# Fitting a minibinder to a helical surface, swap by swap

The surface this binder covers is mostly helical, a mix of small, hydrophobic and charged side chains. It belongs to an aminoglycoside phosphotransferase domain-containing protein from Hyphomicrobiales.

Target sequence: MELLEGGRTGQIWRNGDAVIRPSGAWTPTVHRFLRHLRSRGFLAAPEAIEITGEGREVVSYVAGRVCEDLGDPIAGSERMLLSAARLLRDFHSASEGFLELDGEARTWMLAPREPREIVCHGDFAPYNIAASDGEATGIIDFDTAHPAPRLWDLAYAVYRWAPLSDPTNPSVAFGLDEQLRRAKIFCAAYGATEEERRDLPEMICRRLQALVDFMLASAAAGDETFAEDVDAGDARLYLNDIDYIGMHRNRLVEILS

Starting binder: MFFDFYAANFTEDSLLFFADYLIKKYYRISSSDDSEFSEEAWEQLENLAEIFEIAVEAWLKKQ

Computed backbone of the complex, before any changes:
């Protein structure tokens, strides 16, 4: 048994083709959703195996190397960007139909957003994408999955994959011109509609505001991890990026038109 | 309410950030012309303001 990472809510372990990780109130709902994805032919997500009586879940191991940092030439490549966008498109297609199923009550970590078109991933960022042979081939960590419009999920994905982050932060891999080019390419490869592209800049800002709202409420409600994140300035980084996107909104709107 | 333990975990700096965030959120909602967004956003602001009040009270008791 191998430790993969001390995650936000506990440690994550690998045992062969299985991953053992902390569960929550949302885990039964997420497992039903993972089974739906497989029934739709989407095999690039973990397979739900079991929920233990000890506050843990078991899912299948998703092969590949996680794309943590876009500064890495492979993770930051155009090939990776295009394959990540297509993977999100294929995931959203497979997500269709789940919300129409009758069944047990559903519990999500993040509050559903109207209109509830599909179940979104909620955190489609490089650190949740497994890659093989220079392409995005798998999605991991569905804890933040929740019902929302496709545009909601696309907004966070574009934010993280461009990334649309202030490059005065030395951890940001690309300057504004490349960020805008990457946003355009991501949206095209995803197959974003004209309406989605028009609405995307505002949706990104709303998505980041919702993240800060969630962080503050969670810290206040008892989650020491989020209280530590707020103290470390993580929420301020998201608010700075809202201002950065707003400063360059006209260029972003133009390139997505 | 779920807040007694976690309200005690806010620092002065994080409470100042929280206050600044609430003020900025108020102005962003006030300037929006999207009425459906504004209604949801006002509700979220009210909930956060209530949380902030409790967090300030807890912090003051620790001083």
């Amino acid at each position: 048994m191998e430790l993969l990472e001390g995650g936000r809510t506990g440690q994550i372990w690998r045992n062969g083709d299985a991953v053992i990780r902390p569960s929550g109130a949302w885990t039964p709902t997420v497992h039903r959703f993972l089974r739906h994805l497989r029934s739709r032919g989407f095999l690039a997500a973990p397979e739900a195996i079991e929920i233990t009586g000890e506050g843990r879940e078991v899912v299948s191991y998703v092969a590949g190397r996680v794309c943590e940092d876009l500064g890495d030439p492979i993770a930051g490549s155009e090939r990776m960007l295009l394959s990540a966008a297509r993977l999100l498109r294929d995931f959203h297609s497979a997500s269709e139909g789940f919300l129409e199923l009758d069944g047990e009550a559903r519990t999500w970590m993040l509050a559903p957003r109207e209109p509830r078109e599909i179940v979104c991933h909620g955190d489609f960022a490089p650190y949740n994408i497994a890659a093989s042979d220079g392409e995005a081939t798998g999605i991991i960590d569905f804890d933040t999955a929740h019902p929302a419009p496709r545009l909601w999920d696309l907004a966070y994905a574009v934010y993280r994959w461009a990334p649309l982050s202030d490059p005065t932060n030395p951890s940001v891999a690309f300057g504004l011109d490349e960020q805008l080019r990457r946003a355009k390419i991501f949206c095209a490869a995803y197959g974003a509609t004209e309406e989605e592209r028009r609405d995307l800049p505002e949706m990104i800002c709303r998505r980041l505001q919702a993240l800060v709202d969630f962080m503050l409420a969670s810290a206040a409600a008892g989650d020491e991890t989020f209280a530590e994140d707020v103290d470390a300035g993580d929420a301020r980084l998201y608010l700075n990026d809202i201002d950065y996107i707003g400063m360059h909104r006209n260029r972003l709107v133009e390139i997505l038109s | 309410m779920f807040f007694d333990f976690y309200a005690a975990n806010f620092t002065e700096d994080s409470l100042l950030f929280f206050a600044d965030y609430l003020i900025k959120k108020y102005y962003r909602i006030s300037s929006s012309d999207d009425s459906e967004f504004s209604e949801e956003a006002w509700e979220q602001l009210e909930n956060l303001a209530e949380i902030f009040e409790i967090a300030v009270e807890a912090w003051l008791k620790k001083q």

Every structure and outcome here comes from computation, not from measurement. Each mutant is compared with its parent, the best design so far. The binder has 63 residues, so all three-digit positions belong to the target.

## 1. F18V and F37L

What happens when two phenylalanines shrink, F18 in the binder's first helix and F37 in its second? The starting design has no reliable placement on the target, so their contacts are unknown.

Prediction: The effect is negative. The mutant cannot be placed either, leaving no contacts to explain why.

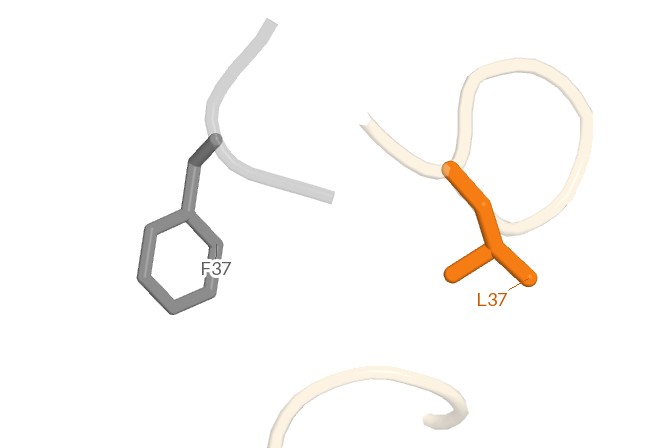
F37L with the parent overlaid on the mutant, old side chain gray and new orange; target residues, blue in other close-ups, are too distant to appear. The close-ups each come from a single predicted structure, whose polar contacts are dashed; the text goes by what most predictions agree on, which may be fewer bonds.

## 2. R28N

Does a short, neutral asparagine suit the first helix better than R28, whose partners are also unknown?

Prediction: The effect is negative, and the binding mode remains unresolved. The starting design stays the parent.

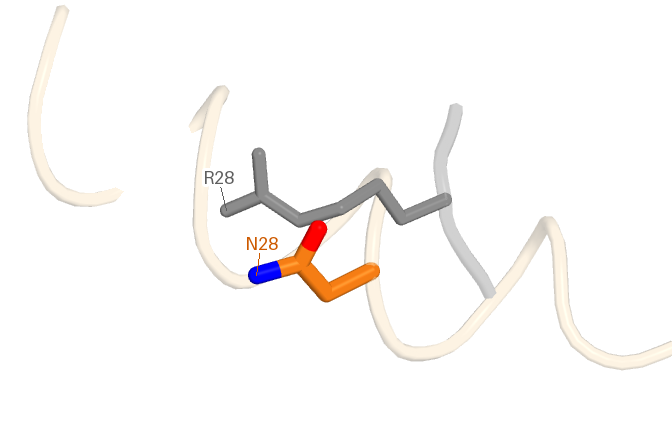
R28N with the parent overlaid on the mutant and no target residue in range.

## 3. F10L

What if F10, a loop residue with no assignable contacts, becomes leucine?

Prediction: The effect is positive, and F10L is kept. The binder now has a defined position, with L10 against target A219, A220, A227 and V230. Leucine may fit these small hydrophobic residues better than a rigid ring does.

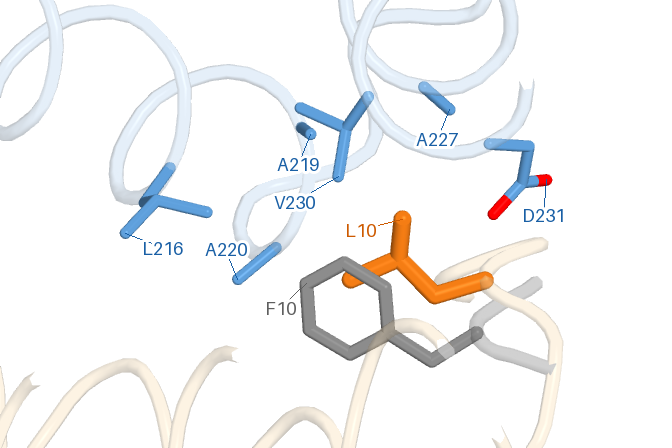
F10L among target L216, A219, A220, A227, V230 and D231.

## 4. F3Y and F37Y

Loop residue F3 grazes target S218 and A221, while F37 rests on R206. What does adding a hydroxyl to each ring do?

Prediction: The effect is roughly neutral, and the parent stays. Y3 has no lasting contact, while Y37 keeps R206 and hydrogen-bonds to Q209. Binder D34 and E40 gain salt bridges to R206 and R113, respectively. The contacts do not explain the lack of progress.

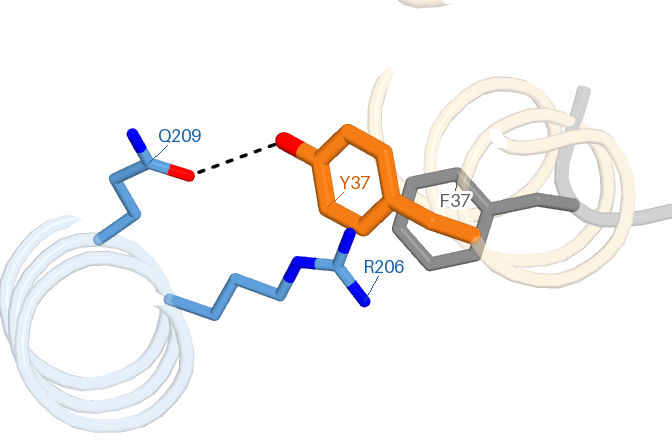
F37Y beside target R206 and Q209.

## 5. L48D

In the second helix, L48 lies against target D213 and A217. Can aspartate take its place?

Prediction: The modelled interface deteriorates sharply, and the binder loses its defined position. A negative charge next to D213 probably brings repulsion while removing hydrophobic packing. L48 stays.

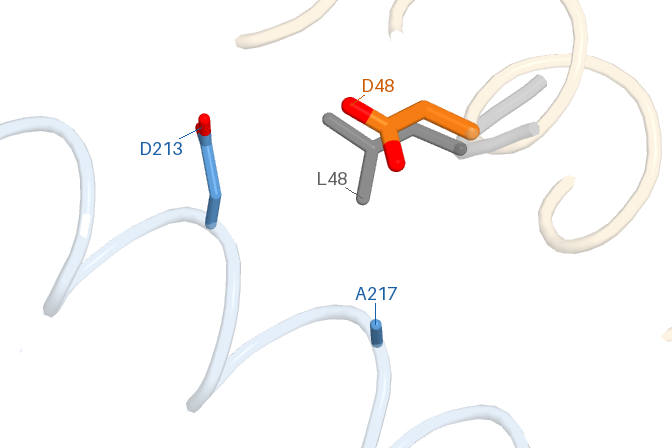
L48D overlaid on the parent's pose, near target D213 and A217.

## 6. A8G and S14T

Loop residue A8 sits on target A220, and S14 in the first helix hydrogen-bonds to D231. What if the former loses a methyl group and the latter gains one?

Prediction: The modelled interface improves, and both swaps carry forward. T14 keeps the hydrogen bond and adds packing on V230, while G8 only brushes A220 and G222. Binder L10 loses A227 and V230, and T11 loses a backbone hydrogen bond to D231. Threonine's methyl may outweigh those losses, but neither swap is tested alone.

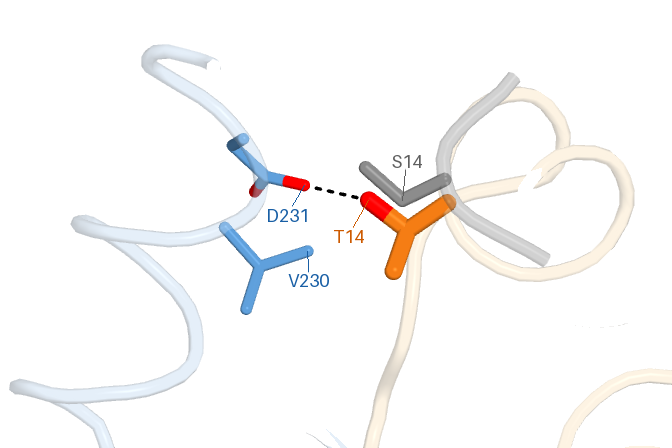
S14T beside target V230 and D231.

## 7. T14V and K25L

T14 touches target V230 and bonds to D231, while K25, farther along the same helix, forms a salt bridge with D213. How do hydrophobic replacements fare?

Prediction: Their effect is negative, so both are dropped. V14 lies against V230 and D231 without the hydrogen bond, and L25 hardly reaches Q209 and D213. The likely cost is that two target aspartates lose polar partners.

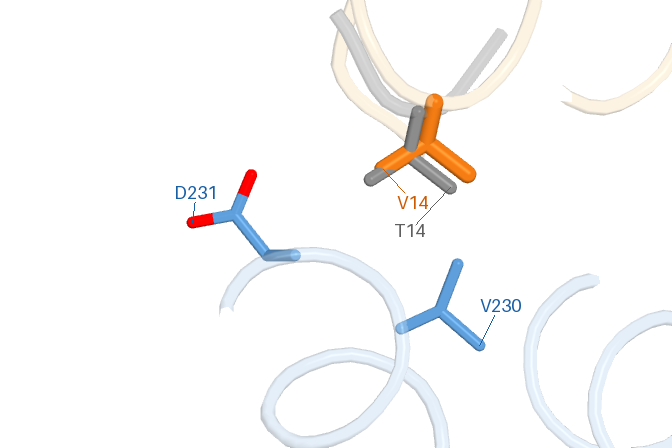
T14V beside target V230 and D231.

## 8. L10H and F18H

L10 covers target A219 and A220, and F18 leans on L216. Can histidine serve at both positions?

Prediction: The effect is strongly negative, with no dependable placement, and the parent stands. Histidine may be too polar for these patches, though either swap could be responsible.

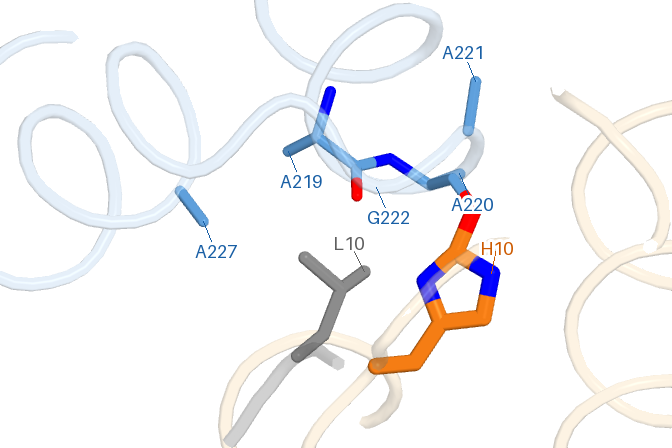
L10H near target A219, A220, A221, G222 and A227.

## 9. G8I and Y21W

G8 skims target A220 and G222. Y21, in the first helix, meets V212, D213, L216 and L239 and hydrogen-bonds to D213. Is there room for larger side chains?

Prediction: The modelled interface deteriorates badly, leaving no clear binding mode, and neither swap is kept. Tryptophan lacks tyrosine's hydroxyl and may crowd its site, while isoleucine could strain the loop.

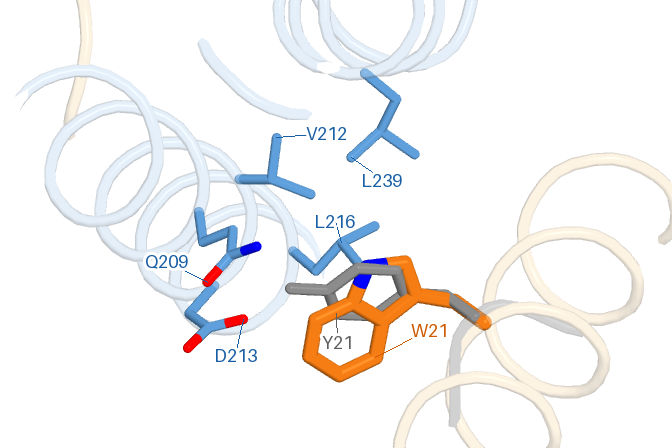
Y21W overlaid on the parent's pose, among target Q209, V212, D213, L216 and L239.

## 10. A55M

A55, in the second helix, only just reaches target A220. What does a longer methionine do here?

Prediction: A large negative effect follows, and the binder's position becomes uncertain. The space may accommodate only a small residue, so alanine stays.

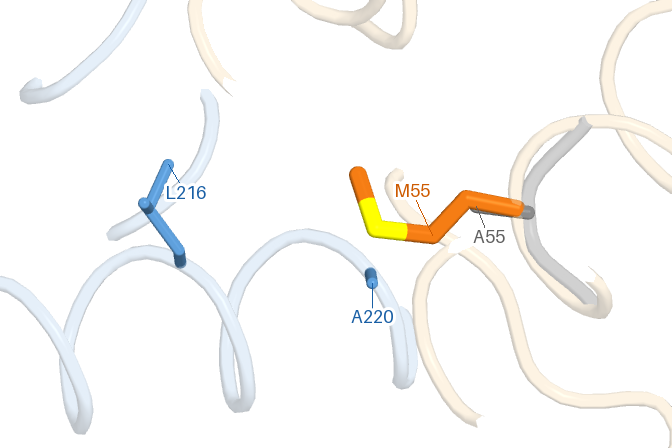
A55M overlaid on the parent's pose, near target L216 and A220.

## 11. Y6T

Loop residue Y6 makes glancing contact with target A221. How does the smaller threonine compare?

Prediction: The effect is positive, and Y6T joins the parent. T6 merely brushes G222, so contacts do not account for the gain.

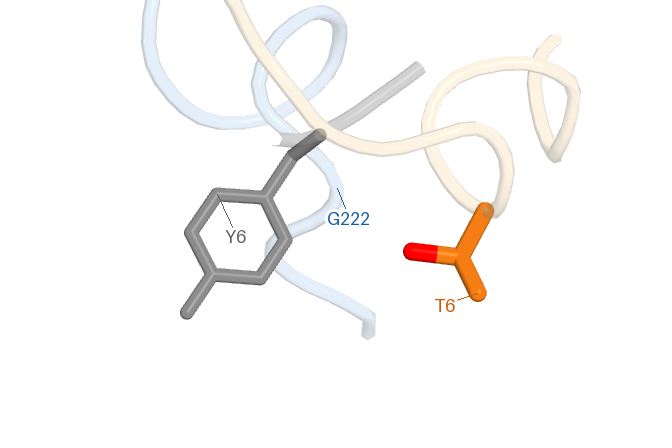
Y6T near target G222, with the parent overlaid on the mutant.

## 12. F17E and F18L

In the first helix, F17 nestles among target L216, A235, R236 and L239, and F18 also touches L216. Can glutamate and leucine replace the rings?

Prediction: The modelled interface deteriorates severely, no trustworthy placement remains, and both rings stay. Glutamate could in principle pair with R236, but its charge probably suits the hydrophobic surroundings poorly. Shrinking F18 may add to the damage.

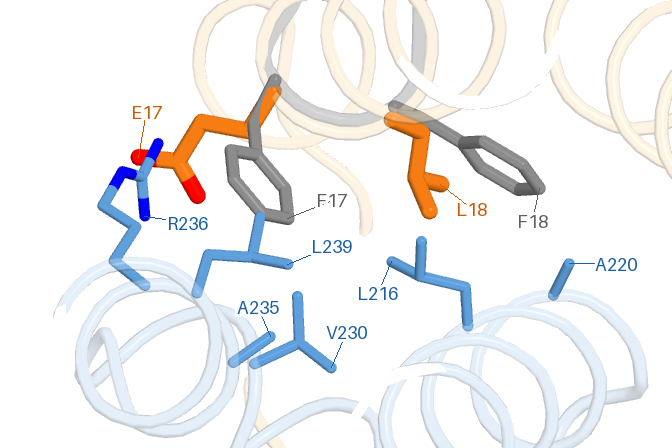
F17E and F18L overlaid on the parent's pose, with target L216, A220, V230, A235, R236 and L239.

## 13. K24F

K24, in the first helix, has no consistent target partner. What happens with phenylalanine there?

Prediction: The modelled interface improves, making this mutant the parent. F24 settles against Q209, L239 and I242. Binder F17 gains packing on V212, as does K25 on D213, and R28 forms a salt bridge with E202. The ring seems to extend the helix's hydrophobic face onto available target surface.

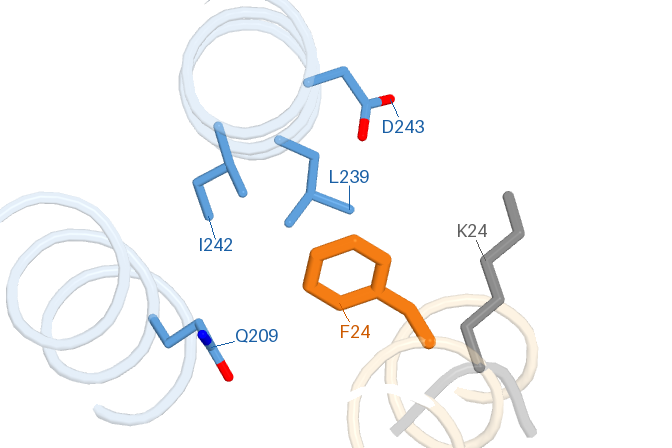
K24F beside target Q209, L239, I242 and D243.

## 14. D20E and F37Y

D20, in the first helix, makes no stable target contact, and F37 rests on R206. What comes of lengthening the acid while revisiting tyrosine?

Prediction: The effect is positive, and both are retained. E20 forms a salt bridge with R236, Y37 stays on R206, and binder T11 gains packing on D231. Since F37Y appeared in the neutral mutant 4, glutamate's reach is the likelier cause, though it is not isolated.

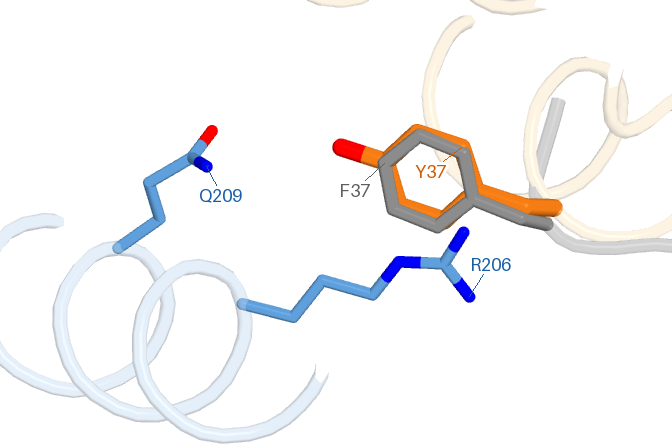
F37Y next to target R206 and Q209.

## 15. F5Q and R28F

Loop residue F5 lies on target A220, and R28 pairs with E202. What if the loop gives up a ring and the helix gains one?

Prediction: The modelled interface improves, and both swaps are kept. Q5 has no persistent contact, while F28 spreads across E202, C205, R206 and Q209. Target Q209 loses its packing with F24 but gains a hydrogen bond from K25. Broad packing may be worth more than the lost salt bridge, although F5Q could also contribute.

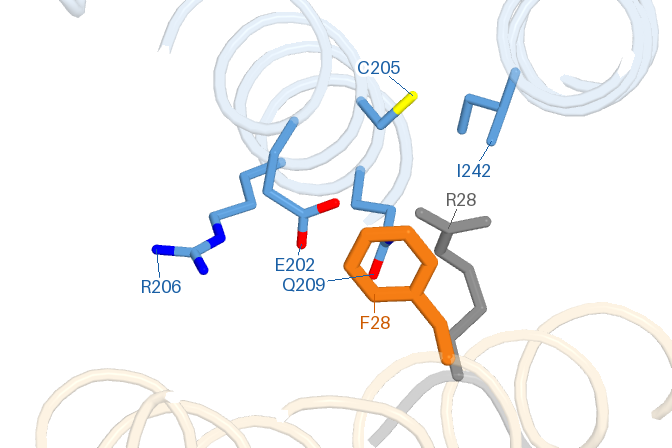
R28F among target E202, C205, R206, Q209 and I242.

## 16. L10Y

L10 still sits on target A219 and A220. Does tyrosine suit this spot?

Prediction: The effect is negative, so leucine stays. Y10 keeps both contacts and hydrogen-bonds to the backbone of L216 and A220, and F24 regains Q209. However, binder T11 loses its hydrogen bond and packing with D231, suggesting that the ring displaces the loop.

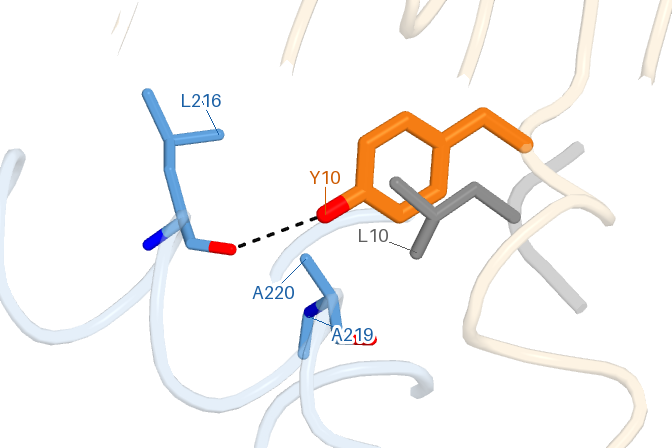
L10Y beside target L216, A219 and A220.

## What this target wants

The best design is mutant 15, which is predicted to be far better than the start and has a confidently modelled interface. It carries F5Q, Y6T, A8G, F10L, S14T, D20E, K24F, R28F and F37Y.

Final binder: MFFDQTAGNLTEDTLLFFAEYLIFKYYFISSSDDSEYSEEAWEQLENLAEIFEIAVEAWLKKQ

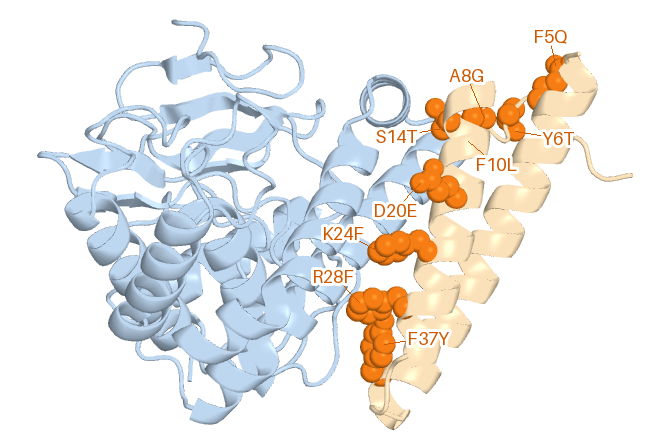
The final complex, with the target pale blue, the binder pale orange and side chains changed from the start as orange spheres.

The predictions favor an aromatic face along the binder's first helix. F17, F18 and Y21 gather around target L216, F24 covers L239 and I242, and F28 reaches C205 and its neighbors. Aliphatic residues support this face, with L10 on A219 and A220, L48 on D213, and I51 on A217.

They also favor polar partners for the target's charges: hydroxyls at T11 and T14 for D231, Y21 and K25 for D213, and acids at E20 and D34 for R236 and R206, respectively.

The models argue against rings at binder position 10, a negative charge at 48 and bulk at 55. Paired swaps also suggest avoiding an acid at 17, smaller or more polar residues at 18, tryptophan at 21 and purely hydrophobic side chains at 14 and 25. Overall, the predictions favor extending the contact surface while preserving its aromatic core and the polar bonds to D213 and D231.